# Mutating a minibinder against a Flavobacterium heavy-metal-associated domain

The starting design is a helical minibinder of 86 residues that rests its fourth helix against strands and loops of the target, a heavy-metal-associated domain-containing protein from Flavobacterium. All structures and binding effects described here are computed, not measured.

Target sequence: MIEIFRTNISKTTDARNMVLSLMSLYPTGKITFDLEDCDKVLRVETLRLKPDAIISLMQASGFACEILS

Starting design: MSQLELAIKMVNAKSSKEFKEAADMLMKIRGLDTFSEKDKKIARAGVKIVVNEAKRKNISPKELLYQLLKFLTKYKKAVEARRAAQ

Predicted structure:
């Protein structure tokens, strides 16, 4: 499964730290931030993807996150 | 219309006109509507290549949207860099 999200992460250090946090949720997932995109896109490719869990983790870390549509 | 819906419309387009309309709407959302007609034509051609590749590989609509956004971001930056060098 794949989902893409709009975020407000602008710093590479924040993105790296969020990848580590998201990997604790999805240890075998592929997690990518594209910070050059104006929407600071987060792409998650994993089994049993739960978008609300990803959104909740991002928000708990102080970042905006919503499904990109 | 969402960006995902536009990607699906491009895959299912029954005419060049339908494809162009959906591609132009996505390009407007991504901020390419102010580019020259020449640069927009090139962007549309690149979008067509991405969509055709997605159809051939049978990739999901979400992955197609991601690939379209990657292409448009790279192209937009290339145009901006070319103009800054002039």
């Amino acid at each position: 499964m794949i989902e893409i999200f709009r975020t407000n992460i602008s710093k590479t250090t924040d993105a790296r730290n969020m990848v580590l946090s998201l990997m604790s949720l999805y240890p075998t997932g592929k997690i990518t931030f594209d910070l050059e995109d104006c929407d600071k896109v987060l792409r998650v490719e994993t089994l049993r993807l739960k978008p609300d869990a990803i959104i909740s983790l991002m928000q708990a870390s102080g970042f905006a996150c919503e499904i990109l549509s | 219309m969402s960006q995902l819906e536009l990607a699906i419309k491009m895959v299912n387009a029954k005419s060049s006109k339908e494809f162009k309309e959906a591609a132009d709407m996505l390009m407007k959302i991504r901020g390419l509507d102010t580019f020259s007609e020449k640069d927009k034509k090139i962007a549309r051609a690149g979008v067509k290549i991405v969509v055709n590749e997605a159809k051939r590989k049978n990739i999901s609509p979400k992955e197609l949207l991601y690939q379209l956004l990657k292409f448009l971001t790279k192209y937009k930056k290339a145009v901006e860099a070319r103009r800054a060098a002039q």

Helix 4 covers the target's hydrophobic Ile2, Ile4, Val41 and Leu68 and meets charged side chains around them. From helix 2, binder Arg30 forms salt bridges with target Asp37 and Asp39, while binder Ser2 and Gln3 touch the target's last residue, Ser69.

Each step mutates the template, meaning the best design so far, and is compared with it. Mutations carry forward only when the variant becomes the new template.

## Step 1: M10L and P61K

Problem: Binder Met10 in helix 1 and Pro61 in helix 4 make no lasting contact with the target. What do M10L and P61K do?

Solution: Predicted binding is about the same, and the template stays. Neither new side chain engages the target, which may explain the tolerance, although binder Ser2 slips off target Ser69.

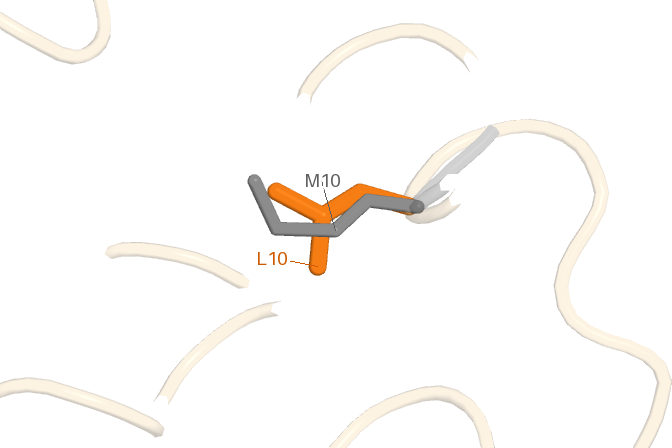
M10L, with the old side chain gray and the new one orange; target residues, blue in other close-ups, are too distant to appear. Throughout, dashed lines are the polar contacts of just the one model drawn; some don't hold up in repeat predictions, and the text doesn't count them.

## Step 2: E63G and T73V

Problem: In helix 4, binder Glu63 touches target Ile2 and forms a salt bridge with Arg43, while binder Thr73 lies against target Glu36 and hydrogen-bonds to Asp37. How do E63G and T73V fare?

Solution: The variant is predicted to bind worse and cannot be placed reliably on the target. Glycine cannot form the salt bridge and valine lacks threonine's hydroxyl, so either could be responsible.

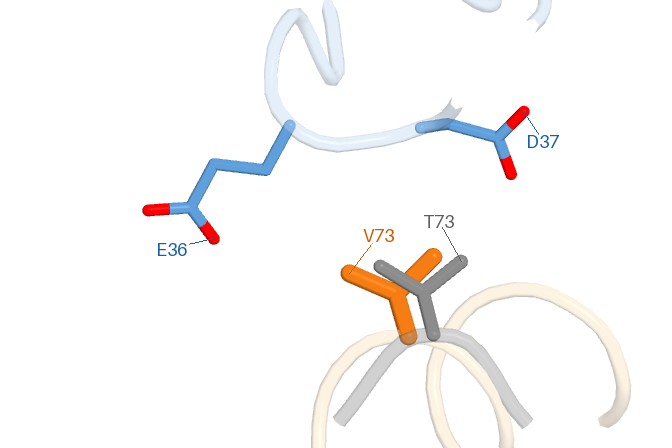
T73V with target Glu36 and Asp37.

## Step 3: Y66N

Problem: Binder Tyr66, in helix 4, rests on target Ile4, Asp34, Val41 and Arg43 and hydrogen-bonds to Asp34. What follows from Y66N?

Solution: Predicted binding is far worse, and no dependable bound arrangement emerges. Asparagine can form hydrogen bonds, but it is probably too short and polar to replace a ring spanning these strands.

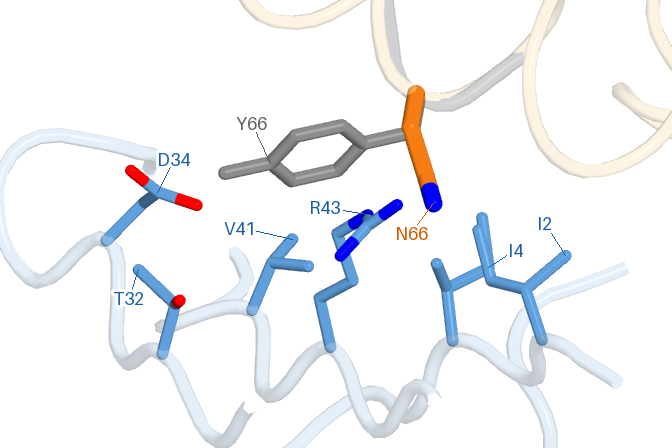
Y66N laid onto the template's pose, near target Ile4, Asp34, Val41 and Arg43.

## Step 4: E63Q and Y66N

Problem: Binder Glu63 pairs with target Arg43, which the ring of binder Tyr66 also touches. What if E63Q accompanies Y66N?

Solution: This pair is predicted to bind far worse, with its placement uncertain. Glutamine removes a charge, but Y66N alone already causes a large loss, so the effect of E63Q cannot be read.

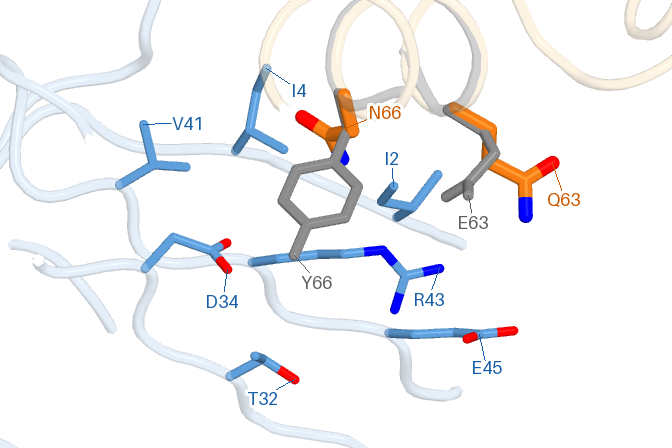
Y66N and E63Q overlaid on the template's pose, with target Ile2, Ile4, Asp34 and Arg43.

## Step 5: A45K and I59L

Problem: Neither binder Ala45, in helix 3, nor Ile59, in the loop before helix 4, touches the target consistently. What comes of A45K and I59L?

Solution: The design is predicted to bind far better and becomes the template, carrying both mutations forward. The contacts do not explain this: neither new residue settles against the target, and binder Ser2 loosens from target Ser69. An effect on the binder's own fold is possible, from either mutation or both.

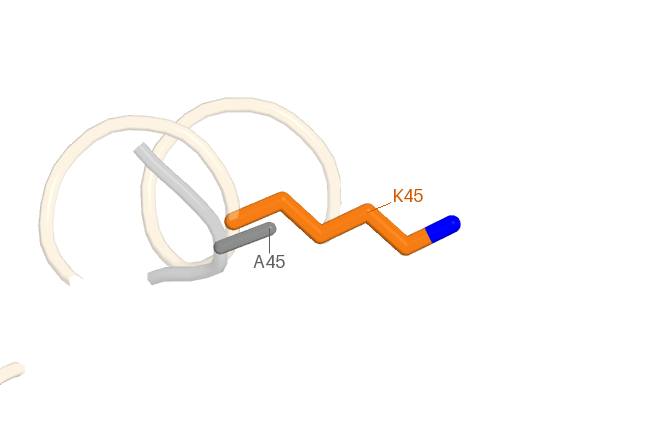
A45K, with no target residue near enough to draw.

## Step 6: K62I and T73R

Problem: Binder Lys62, in helix 4, lies along target Ile2, Glu3 and Ile4, forming a salt bridge with Glu3. Binder Thr73 hydrogen-bonds to target Asp37. What is the effect of K62I with T73R?

Solution: Modelled binding becomes far worse. Ile62 keeps the same neighbors without the salt bridge. Arg73 trades the hydrogen bond for salt bridges to target Asp34 and Glu36, and binder Lys77 stops resting on Glu36. The new charge pairs apparently fail to cover the losses.

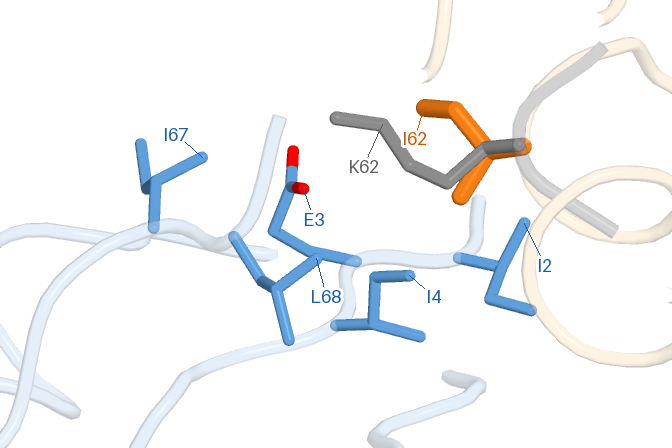
K62I among target Ile2, Glu3, Ile4, Ile67 and Leu68.

## Step 7: L65P and L69F

Problem: On helix 4, binder Leu65 meets target Ile4, and binder Leu69 meets target Leu68. How does the design respond to L65P and L69F?

Solution: It is predicted to bind far worse. The binder sits differently, with neither new residue holding on to the target. Proline may distort the helix, and phenylalanine may be too bulky for the leucine's place.

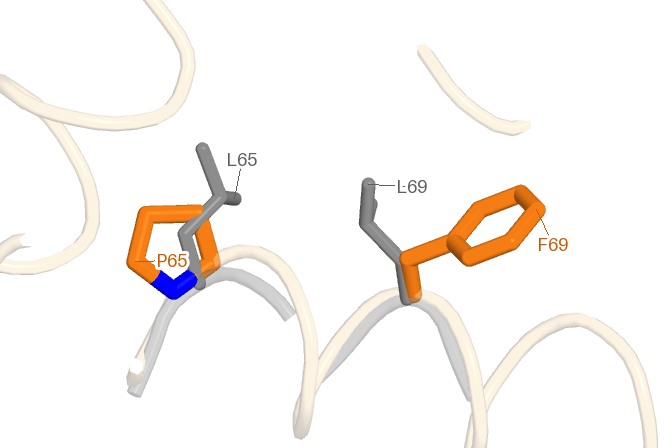
L69F and L65P, with the old binder laid onto the new pose and no target residue close enough to show.

## Step 8: Q3N and Y66V

Problem: Binder Gln3, in helix 1, now only grazes target Arg6, Leu68 and Ser69, while binder Tyr66 covers target Ile4, Asp34, Val41 and Arg43. What do Q3N and Y66V bring?

Solution: Together they make predicted binding far worse. Val66 touches target Ile2, Ile4 and Arg43 but misses Asp34 and Val41, and binder Glu63 and Leu69 lose their partners. Removing the ring probably outweighs the gains: binder Asn3 hydrogen-bonds to the backbone of target Ser69, binder Ser2 rests on that serine, and binder Lys77 pairs with target Glu36.

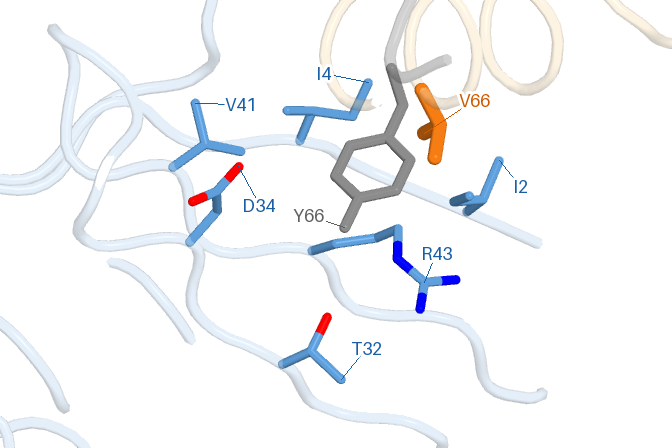
Y66V facing target Ile2, Ile4, Asp34, Val41 and Arg43.

## Step 9: E63D

Problem: Binder Glu63 touches target Ile2 and pairs with Arg43. What happens when E63D keeps the charge on a shorter side chain?

Solution: The variant is predicted to bind worse. Asp63 retains both interactions, so the contacts offer no explanation. Its shorter reach may give the salt bridge a less favorable geometry.

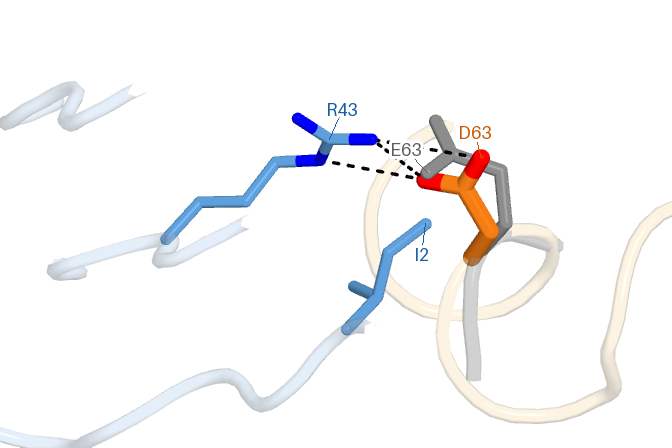
E63D with target Ile2 and Arg43.

## Step 10: T73R

Problem: Binder Thr73 sits against the target's acidic loop at Glu36 and Asp37. What does T73R do alone?

Solution: Binding is predicted to be worse. Arg73 forms salt bridges with target Asp34 and Glu36, and binder Lys77 switches from packing to a salt bridge with Glu36. However, the hydrogen bond to Asp37 disappears and binder Tyr66 loses Asp34, suggesting that arginine competes for the tyrosine's partner. The larger drop in step 6 implies that K62I has its own cost.

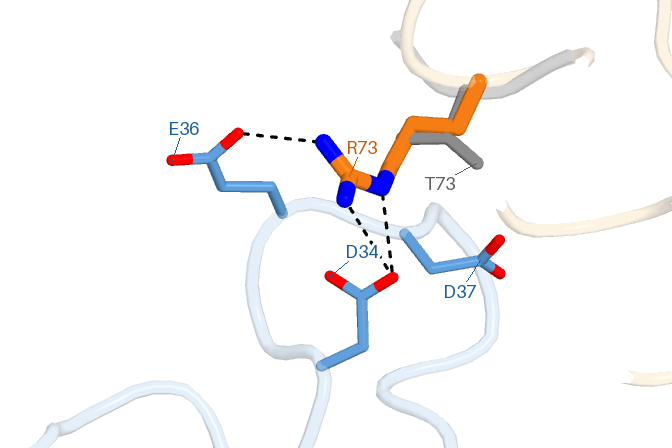
T73R beside target Asp34, Glu36 and Asp37.

## Step 11: E63R and L65E

Problem: Binder Glu63 pairs with target Arg43, and binder Leu65 leans on target Ile4. Where do E63R and L65E lead?

Solution: The result is far worse predicted binding, with no trustworthy placement. In the template's arrangement, Arg63 would face another positive charge and Glu65 would press an acid against a hydrophobic side chain. Either mismatch could account for the loss.

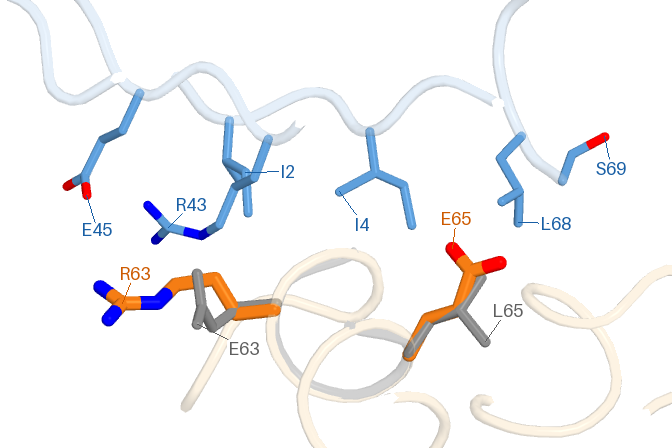
E63R and L65E laid onto the template's pose, near target Ile2, Ile4, Arg43 and Leu68.

## Step 12: S2L

Problem: Binder Ser2, in the loop before helix 1, just brushes target Ser69. How does S2L affect the design?

Solution: It is predicted to bind worse. Leu2 does settle against Ser69, so the contacts leave the decline unexplained. A small, polar terminal residue may offer leucine little hydrophobic surface.

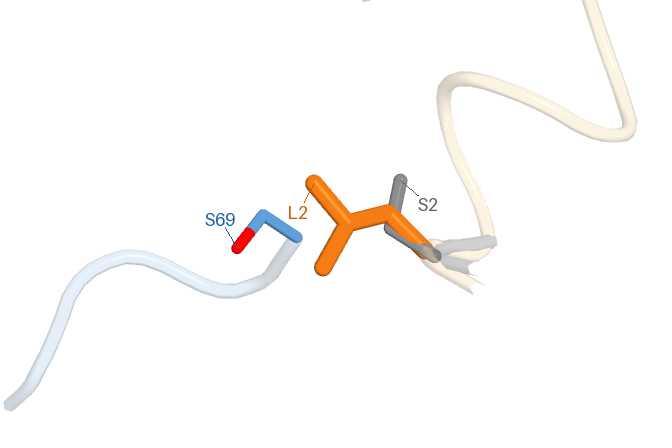
S2L next to target Ser69.

## Step 13: E63T

Problem: Binder Glu63 reaches past target Ile2 to the positive charge of Arg43. What changes with E63T?

Solution: Computed binding is far worse. Thr63 has only a glancing contact with Ile2 and no salt bridge. Lost charge probably matters, but the glycine variant in step 2 falls less against its own template, so threonine's branched shape may also contribute.

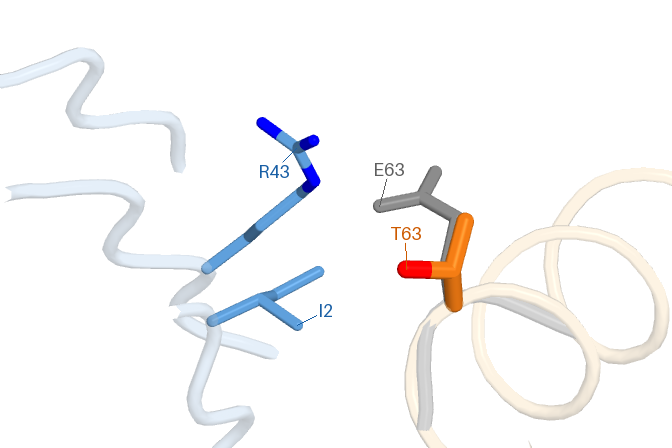
E63T with target Ile2 and Arg43.

## Step 14: L65Y and Y66W

Problem: Binder Leu65 and Tyr66 share target Ile4, and Tyr66 hydrogen-bonds to target Asp34. How do the larger side chains of L65Y and Y66W fare?

Solution: The pair is predicted to bind far worse. Tyr65 touches target Ile4 and Leu68, hydrogen-bonding to the latter's backbone, while Trp66 adds target Thr32 but lacks the bond to Asp34. Binder Lys62 loses its packing against target Glu3, binder Leu69 leaves target Leu68, and binder Glu63 approaches the like-charged target Glu45. The added bulk seems to disturb the surrounding fit.

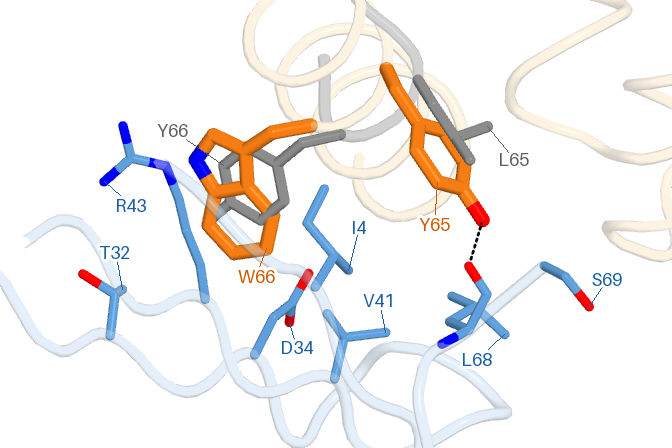
Y66W and L65Y with target Ile4, Thr32, Asp34, Val41, Arg43 and Leu68.

## Step 15: S60P

Problem: Binder Ser60, in the loop leading into helix 4, lightly touches target Ile2. What does S60P do?

Solution: The variant is predicted to bind better and becomes the template. Pro60 rests against target Ile2, and binder Ser2 regains its contact with target Ser69. Proline's nonpolar ring probably suits isoleucine, and its restricted backbone may steady the loop.

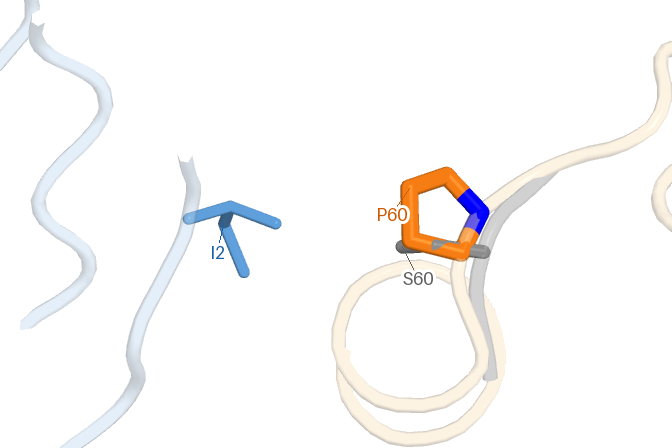
S60P beside target Ile2.

## Step 16: P60A and E63D

Problem: Binder Pro60 now covers target Ile2, while binder Glu63 pairs with target Arg43. What results from P60A with E63D?

Solution: Predicted binding turns far worse. Ala60 has no lasting target contact, though Asp63 touches Ile2 and keeps the salt bridge. E63D alone costs less on the previous template, which suggests that removing proline adds to the loss.

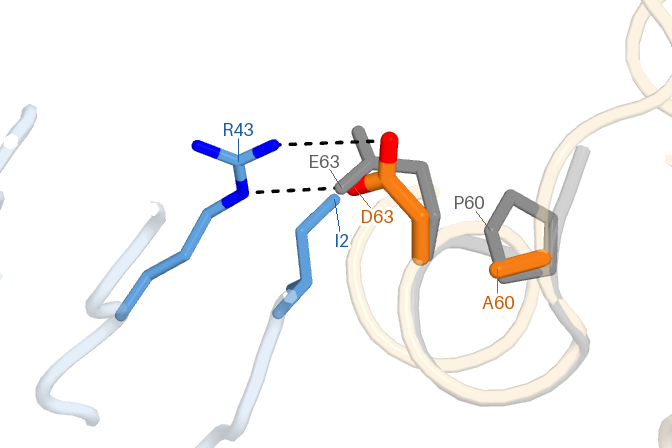
E63D and P60A with target Ile2 and Arg43.

## Step 17: R30L and Y66E

Problem: Binder Arg30, in helix 2, pairs with target Asp37 and Asp39, and binder Tyr66 hydrogen-bonds to target Asp34. What happens with R30L and Y66E?

Solution: The design is predicted to bind far worse, and its position is unresolved. Leucine cannot pair with the acidic loop, while glutamate would put a negative charge near Asp34. Both plausibly hurt, but their shares cannot be separated.

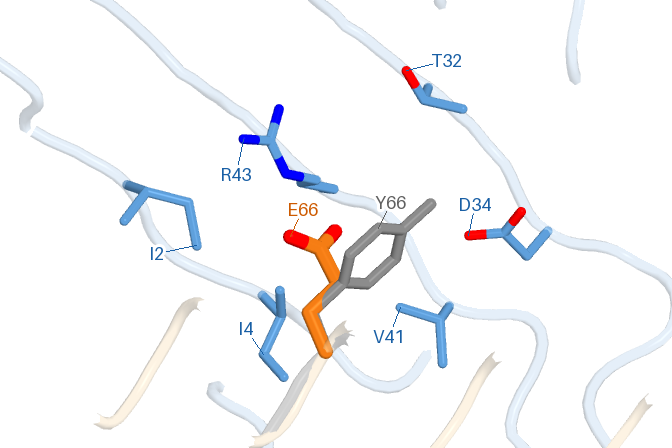
Y66E overlaid on the template's pose, with target Ile4, Asp34, Val41 and Arg43.

## Step 18: Y66R and K70E

Problem: Binder Tyr66 contacts both Asp34 and Arg43 of the target, and binder Lys70, a helical turn away, skims Asp34. How do Y66R and K70E perform?

Solution: Far worse binding is predicted, without a reliable bound structure. Arginine may replace the ring's packing poorly and repel target Arg43, while Glu70 could repel target Asp34.

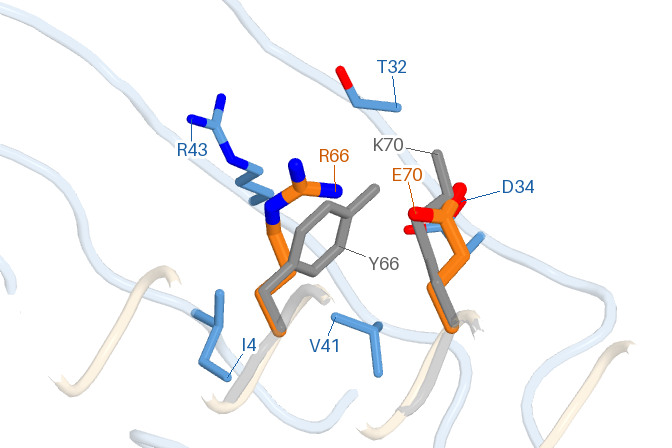
Y66R and K70E laid onto the template's pose, near target Ile4, Asp34, Val41 and Arg43.

## Step 19: Y66E and T73N

Problem: Binder Tyr66 and Thr73 hydrogen-bond to target Asp34 and Asp37, respectively. What do Y66E and T73N yield?

Solution: This variant is predicted to bind far worse and finds no convincing position. Losing tyrosine is the likely cause, in line with its other replacements, although T73N may contribute.

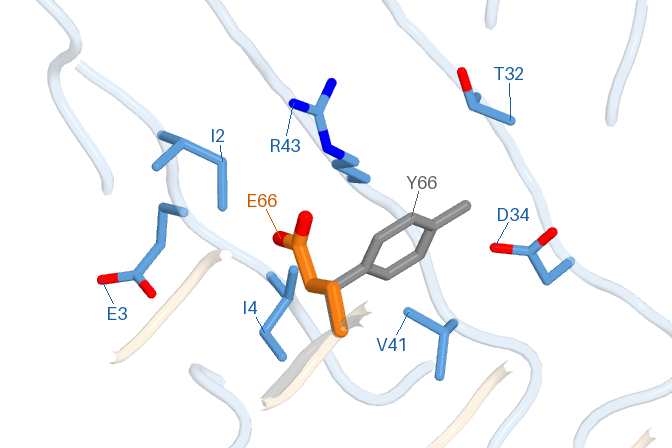
Y66E placed on the template's pose, among target Ile4, Thr32, Asp34, Val41 and Arg43.

## The final design

The best design is the template from step 15, carrying A45K, I59L and S60P. It is predicted to bind far better than the start, and its interface is modelled with confidence.

Final sequence: MSQLELAIKMVNAKSSKEFKEAADMLMKIRGLDTFSEKDKKIARKGVKIVVNEAKRKNLPPKELLYQLLKFLTKYKKAVEARRAAQ

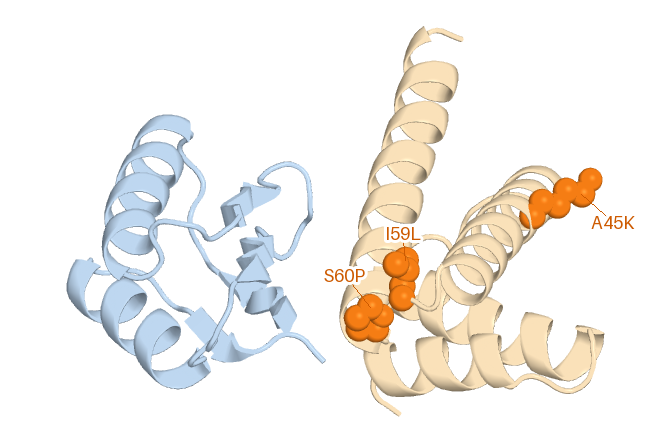
The final complex, with the target pale blue, the binder pale orange and side chains that differ from the start as orange spheres.

## What this target wants from a binder

The predictions favor a helix that covers the target's hydrophobic patch and matches the charges around it. At its center is binder Tyr66, whose ring lies across the strands while its hydroxyl bonds to target Asp34. Every variant lacking it is predicted to bind far worse, though only asparagine is tested alone. Beside it, binder Leu65 and Leu69 supply moderately sized nonpolar side chains for target Ile4 and Leu68, and binder Pro60 covers target Ile2.

Around this center, the favored binder offers Lys62 to target Glu3, Glu63 to target Arg43, and Arg30 to target Asp37 and Asp39. Glutamate is preferred to the shorter aspartate at binder position 63, and a small, hydrogen-bonding threonine to arginine at 73. Binder Lys45 and Leu59 are favored as a pair despite making no steady contact.

The predictions argue against removing or reversing the matched charges, putting proline in the middle of helix 4, and adding charge or bulk at binder positions 65 and 66. Extra contacts alone are a poor guide, since a new salt bridge can come at the expense of a neighbor's hydrogen bond.